Mutating an antibody Fv against a phage tail assembly chaperone protein

Target, phage tail assembly chaperone protein: MPIAYTWQFDSLDVFPTYQTVTDAVESMHWRLTADDGLGHQAQAYGEQKTGPIDVNDFIPYDDLTLADVQGWCETQMGPDLDAVKAVLVGQINEQISPTVVSLPPPW

Starting Fv: VH: QVQLVESGAEVKKPGSSVKVSCKASGGLQGDQIFSWVRQAPGQGPEWMGGIIPINDYTKYAPKFQGRVTITADDFAGTVYMELSSLRSEDTAMYYCAKDLGVFFPFNFDVWGKGTTVTVSS VL: QSVLTQPPSVSAAPGQKVTISCSGSSSNLRNGRVSWYQQLPGTAPKLLIYDNNQRPSGIPDRFSGSKSGTSATLGITGLQTGDEADYYCGTTDFSGSRRLVFGGGTKLTVL

The site spanned a helical stretch from P79 to Q91, with a nonpolar patch at A83, V84, A86 and V87, and strands carrying D13, E26, Y45, E47 and K49. The heavy chain (HC) lay mainly on the helix and the light chain (LC) on the strands. Binder residues carry a chain label and target residues do not, and numbering is sequential along each chain. All structures and binding effects were model predictions, and experiments might disagree.

Each step put a mutation into the template, the best design up to that point.

Step 1 was LC T92I, at a CDR-L3 threonine that grazed E47. It would seem that the mutation left predicted affinity much lower. The variant could not be placed reliably on the target. A larger, wholly nonpolar side chain may have fitted poorly beside the glutamate.

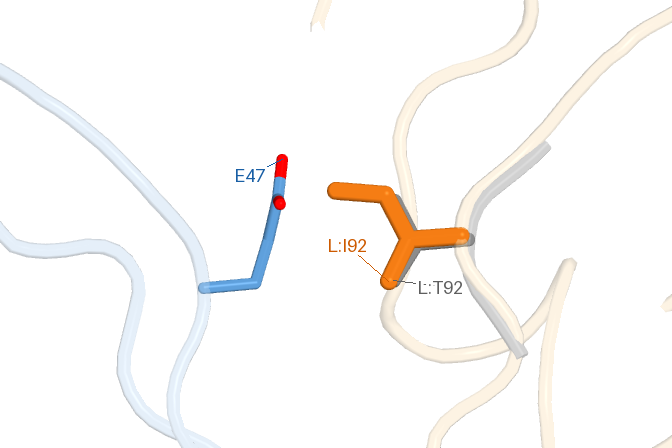
LC T92I near E47, laid onto the template's pose, with the old side chain gray, the new one orange and target residues blue. Only one of the repeated predictions is pictured each time, with dashes for its possible hydrogen bonds; a bond that most other predictions lack is treated as absent in the text.

Step 2, HC Y57E, replaced a CDR-H2 tyrosine that hydrogen-bonded to D80 and rested against D80 and A83. It made modelled binding far weaker, and no dependable complex emerged. Losing the ring and its hydroxyl was a likely cost, perhaps compounded by bringing a negative charge up to D80.

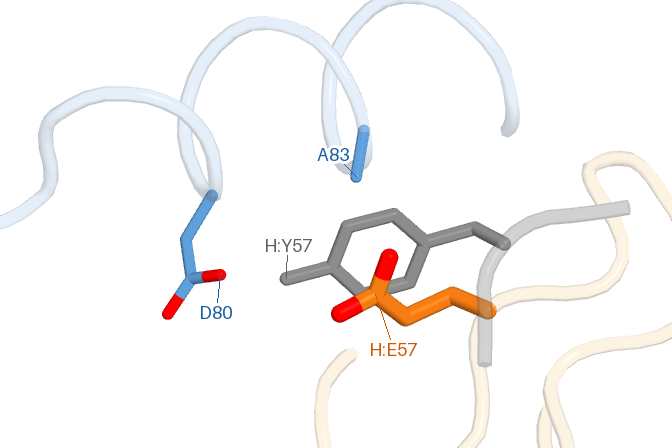
HC Y57E with target residues D80 and A83.

Step 3, LC R99H, changed a CDR-L3 arginine that had no consistent contact with the target. The mutation made for a better predicted binder and joined the template. Histidine had no consistent contact either, so the contacts did not explain the gain.

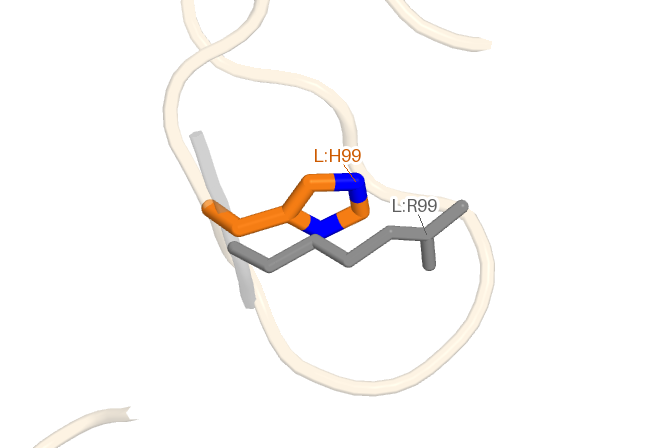
LC R99H, with no target residue near enough to draw.

Step 4 was LC R33K in CDR-L1. The arginine formed salt bridges with D10 and E47, lay against Y45 and E47, and had a backbone hydrogen bond to E47. In the prediction, the variant looked like a worse binder than the template. Lysine kept only the backbone bond. Positive charge alone was apparently insufficient, and arginine's longer reach and flat guanidinium group probably allowed it to pair with the acids while packing against the tyrosine.

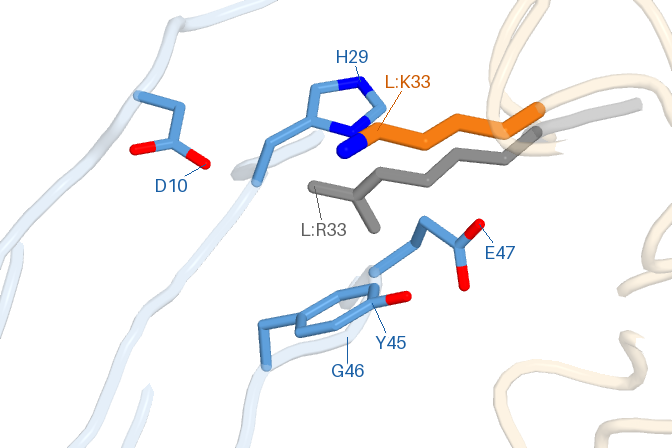
LC R33K with target residues D10, H29, Y45, G46 and E47.

Step 5, LC T92H, returned to the threonine at the edge of E47. Computed affinity would seem to have ended up much lower, and the binding mode was uncertain. Histidine can hydrogen-bond and isoleucine cannot, so their shared bulk was the simplest explanation for both results.

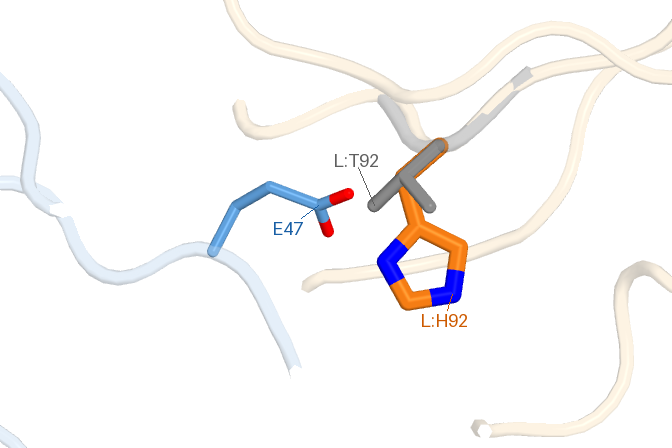
LC T92H near E47, laid onto the template's pose.

Step 6 was HC I52F, at a CDR-H2 isoleucine that sat against V87. The mutation made predicted binding much weaker and gave no trustworthy arrangement of the complex. Phenylalanine is also hydrophobic, which suggested that this spot on the helix was sensitive to size and shape.

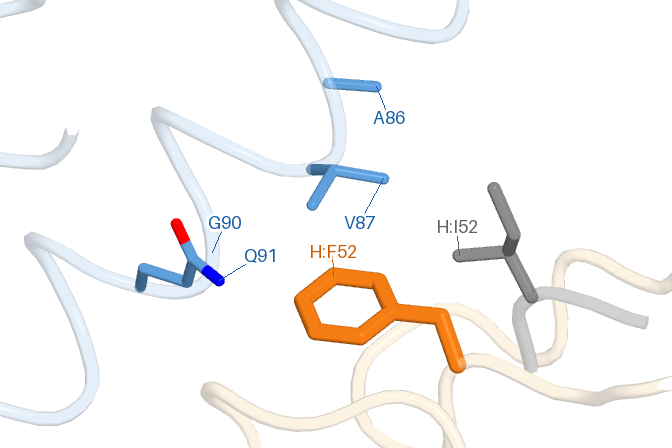
HC I52F with target residues A86, V87, G90 and Q91.

Step 7, HC D31Q, swapped a CDR-H1 aspartate that leaned on Q91 for a longer, neutral amide. In the model it made for an essentially unchanged binder, and the template kept its aspartate. Glutamine only brushed Q91, so neither the charge nor the closer contact appeared to contribute much.

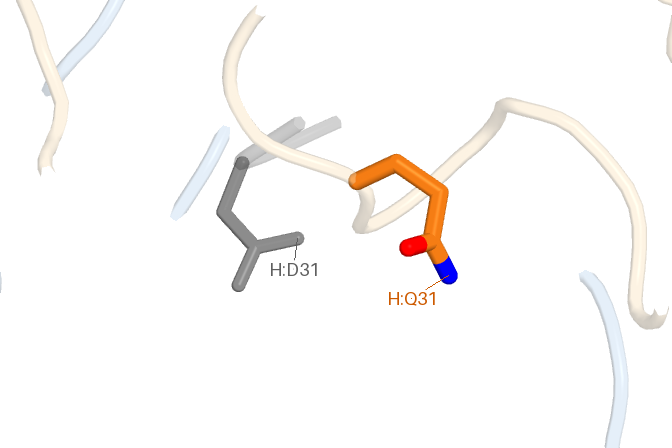
HC D31Q, with the template laid onto the new pose and no target residue near enough to draw.

Step 8 was LC R98Y in CDR-L3. This arginine had formed a salt bridge with E47 in the starting design but made only marginal contact with it in the template. The variant looked like a far worse predicted binder than the template and had no well-defined placement. A neutral aromatic ring may have been a poor substitute for a flexible, positive side chain near the glutamate.

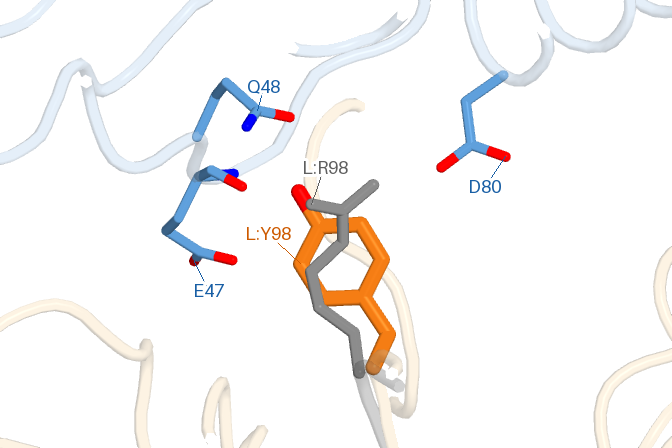
LC R98Y, laid onto the template's pose, with target residues E47, Q48 and D80.

Step 9, LC D51F, removed a CDR-L2 aspartate that both hydrogen-bonded to Y45 and packed against it. It would seem that this left expected affinity lower. Phenylalanine still lay against Y45 but could not make the hydrogen bond, and LC R33 gave up its contact with Y45 while gaining one with H29. Contact between the two rings probably did not repay the lost bond and the disturbance to the arginine.

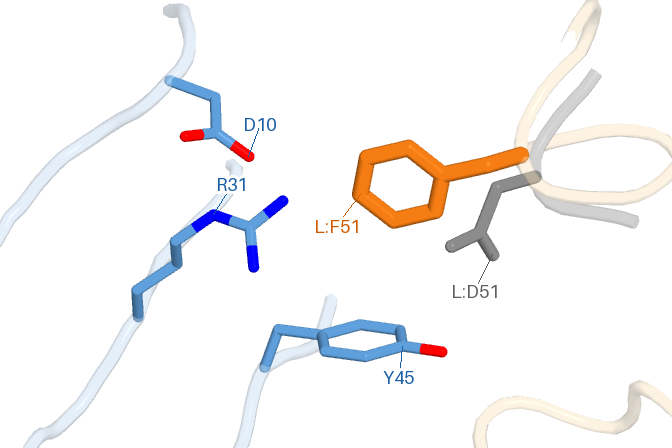
LC D51F with target residues D10, R31 and Y45.

Step 10, HC I52R, put a long, charged side chain in place of the isoleucine on V87. It made computed binding far weaker, with no reliable structure to inspect. Arginine and phenylalanine are both larger than isoleucine, so crowding could account for both outcomes. Placing a charge against the valine may have added a penalty here.

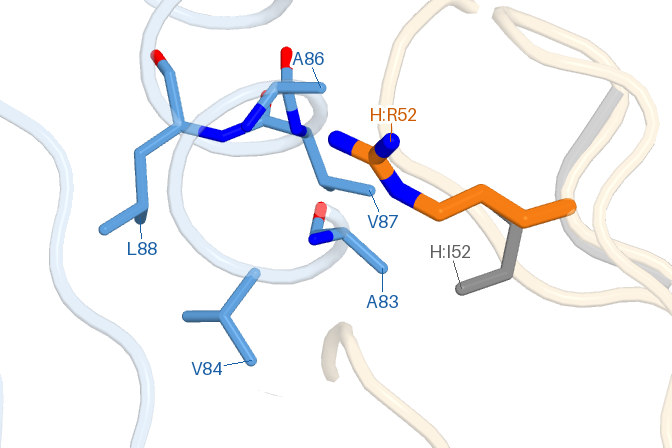
HC I52R, laid onto the template's pose, with target residues A83, V84, A86, V87 and L88.

Step 11 was LC S26R, at a CDR-L1 serine in glancing contact with K49. Against the target, this made for a much worse predicted binder, whose position remained unresolved. The serine's faint contact did little to explain so large a loss, though added bulk or repulsion from K49 was possible.

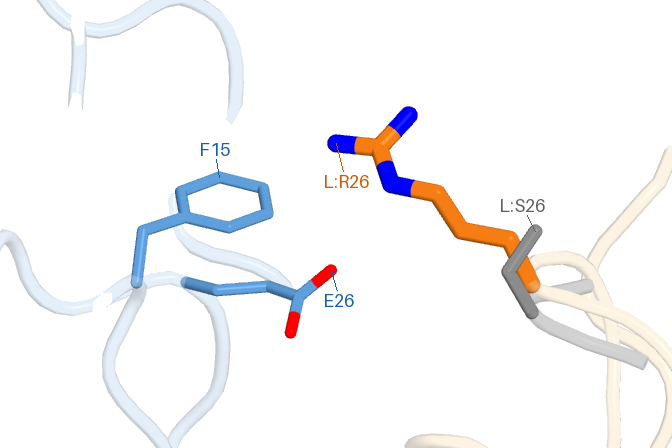
LC S26R with target residues F15 and E26.

Step 12, LC R98S, shortened the arginine bordering E47 to a small polar residue. As modelled, the variant looked like a far poorer binder than the template, and it could not be positioned with confidence. Large and small neutral replacements had now fared alike, suggesting that arginine's charge or reach mattered more than its light contact implied.

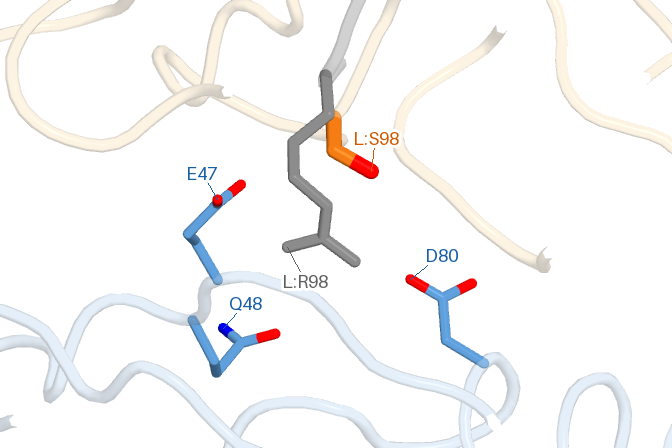
LC R98S with target residues E47, Q48 and D80.

Step 13 was HC V102I in CDR-H3. The valine sat between strand and helix, touching A44, V87 and Q91. The mutation would seem to have left predicted affinity far lower, and it yielded no credible complex. Isoleucine adds just one carbon, so the space was plausibly already filled by valine.

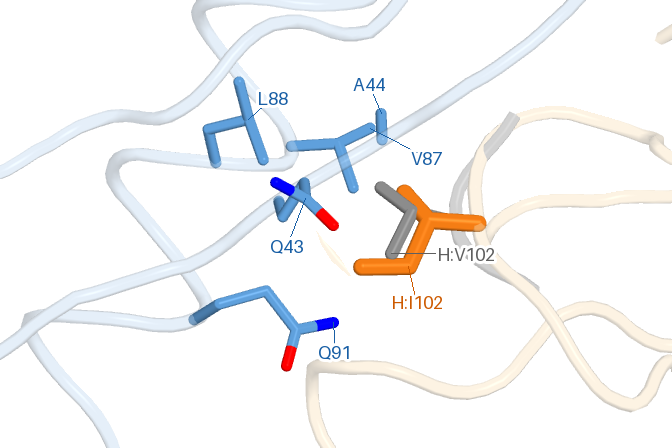
HC V102I with target residues Q43, A44, V87, L88 and Q91.

Step 14, HC Y57L, revisited the tyrosine, which in this template hydrogen-bonded to D80 and lay on A83. Leucine made modelled binding much weaker and left the binding mode unclear. Like glutamate, it lacks both the ring and a group that donates a hydrogen bond to D80, so hydrophobicity alone seemed inadequate.

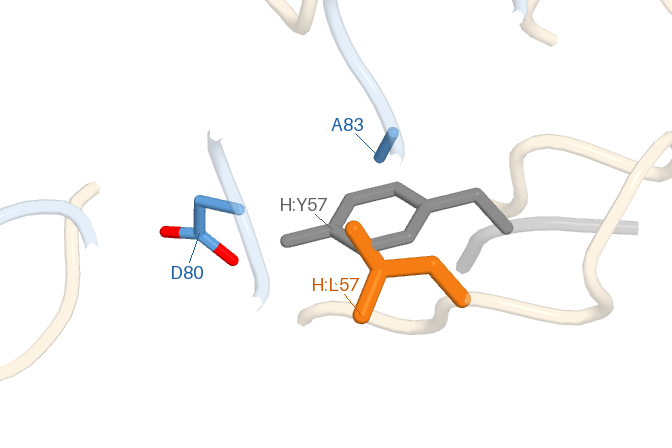
HC Y57L with target residues D80 and A83.

Step 15, HC F103M, replaced the CDR-H3 ring that covered D80, A83 and V84. It made for a far worse binder in the calculation, with no dependable placement on the target. Methionine is nonpolar but narrow and flexible, and it probably could not cover the helix as a broad, rigid ring did.

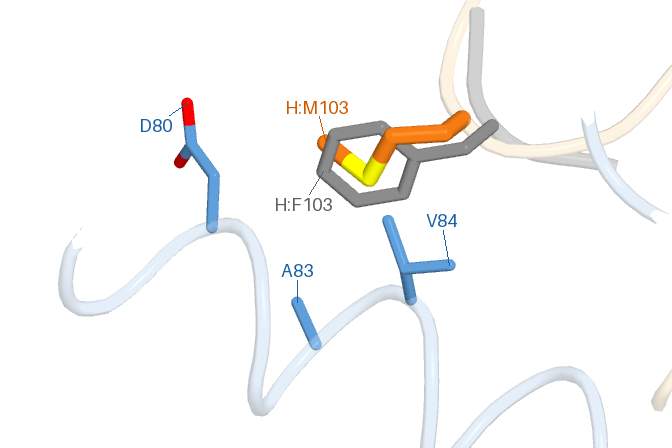
HC F103M with target residues D80, A83 and V84.

Step 16 was HC P105N, at a CDR-H3 proline resting against Y45. The variant looked like a far better predicted binder than the template, and the mutation was carried forward alongside LC R99H. Asparagine hydrogen-bonded to the backbone of Y45. Elsewhere, HC Y57 gained contact with P79 and a hydrogen bond to the D80 backbone, while LC R98 gained one to the E47 backbone. An amide can pair with a strand's exposed backbone as proline's ring cannot, and removing the ring may also have let the loop and both chains settle more closely.

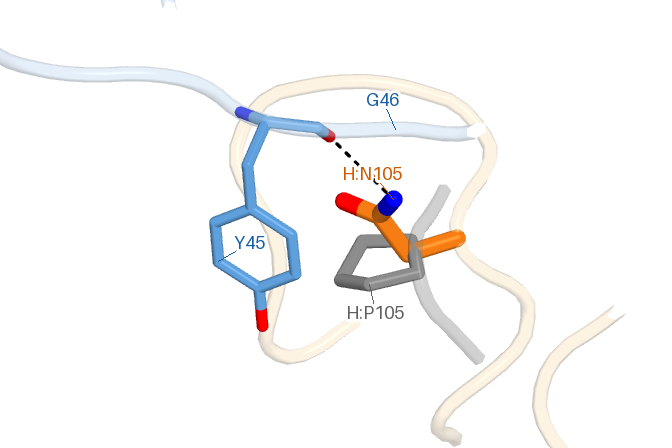
HC P105N with target residues Y45 and G46.

Step 17 was HC Y57N. The tyrosine now lay against P79, D80 and A83 and hydrogen-bonded to both the side chain and the backbone of D80. It would seem that the mutation left computed affinity lower. Asparagine retained only the contact with A83, probably because it was too short to reproduce the rest. As with glutamate and leucine, the result pointed to a need for tyrosine's combination of ring and hydroxyl.

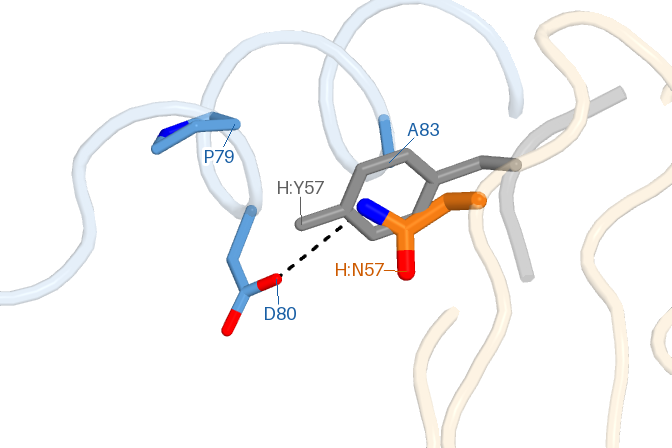
HC Y57N with target residues P79, D80 and A83.

The best design carried LC R99H and HC P105N. It was predicted to bind far better than the starting Fv, and its interface was modelled with confidence.

Final Fv: VH: QVQLVESGAEVKKPGSSVKVSCKASGGLQGDQIFSWVRQAPGQGPEWMGGIIPINDYTKYAPKFQGRVTITADDFAGTVYMELSSLRSEDTAMYYCAKDLGVFFNFNFDVWGKGTTVTVSS VL: QSVLTQPPSVSAAPGQKVTISCSGSSSNLRNGRVSWYQQLPGTAPKLLIYDNNQRPSGIPDRFSGSKSGTSATLGITGLQTGDEADYYCGTTDFSGSRHLVFGGGTKLTVL

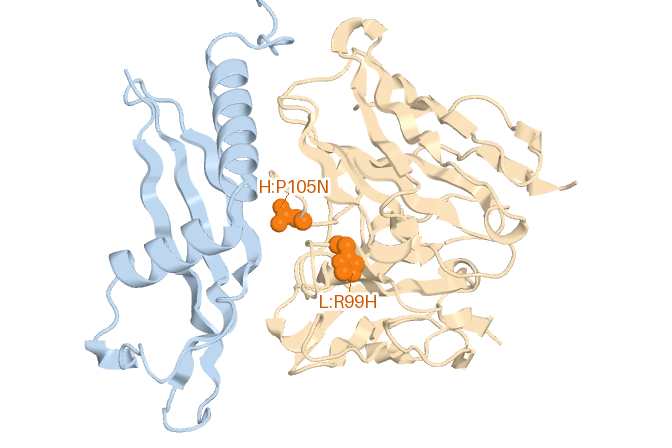
The final complex, with the target pale blue, the binder pale orange and the side chains that differ from the start as orange spheres.

On the helix, the predictions favored closely fitted nonpolar and aromatic side chains: HC I52 on V87, HC V102 among A44, V87 and L88, HC F103 over D80, A83 and V84, and HC Y57 hydrogen-bonded to D80. On the strands they favored polar partners: an amide at HC 105 for the Y45 backbone, LC D51 for a hydrogen bond to Y45, and arginines at LC 33 and LC 98 for E47. They also preferred histidine to arginine at LC 99, for no evident reason at the interface. The salt bridges from HC K59 to D80 and from LC R30 to E26, and the hydrogen bonds from LC N31 to D13, E26 and K49, were present in the final model but went untested.

The predictions argued against added bulk at HC 52, HC 102, LC 26 and LC 92, against removing the rings at HC 57 and HC 103, and against neutral residues at LC 98. Even valine to isoleucine at HC 102 and arginine to lysine at LC 33 carried a cost, whereas HC 31 accepted glutamine. Overall, they favored preserving the fit on the helix while adding hydrogen bonds to the target's backbone.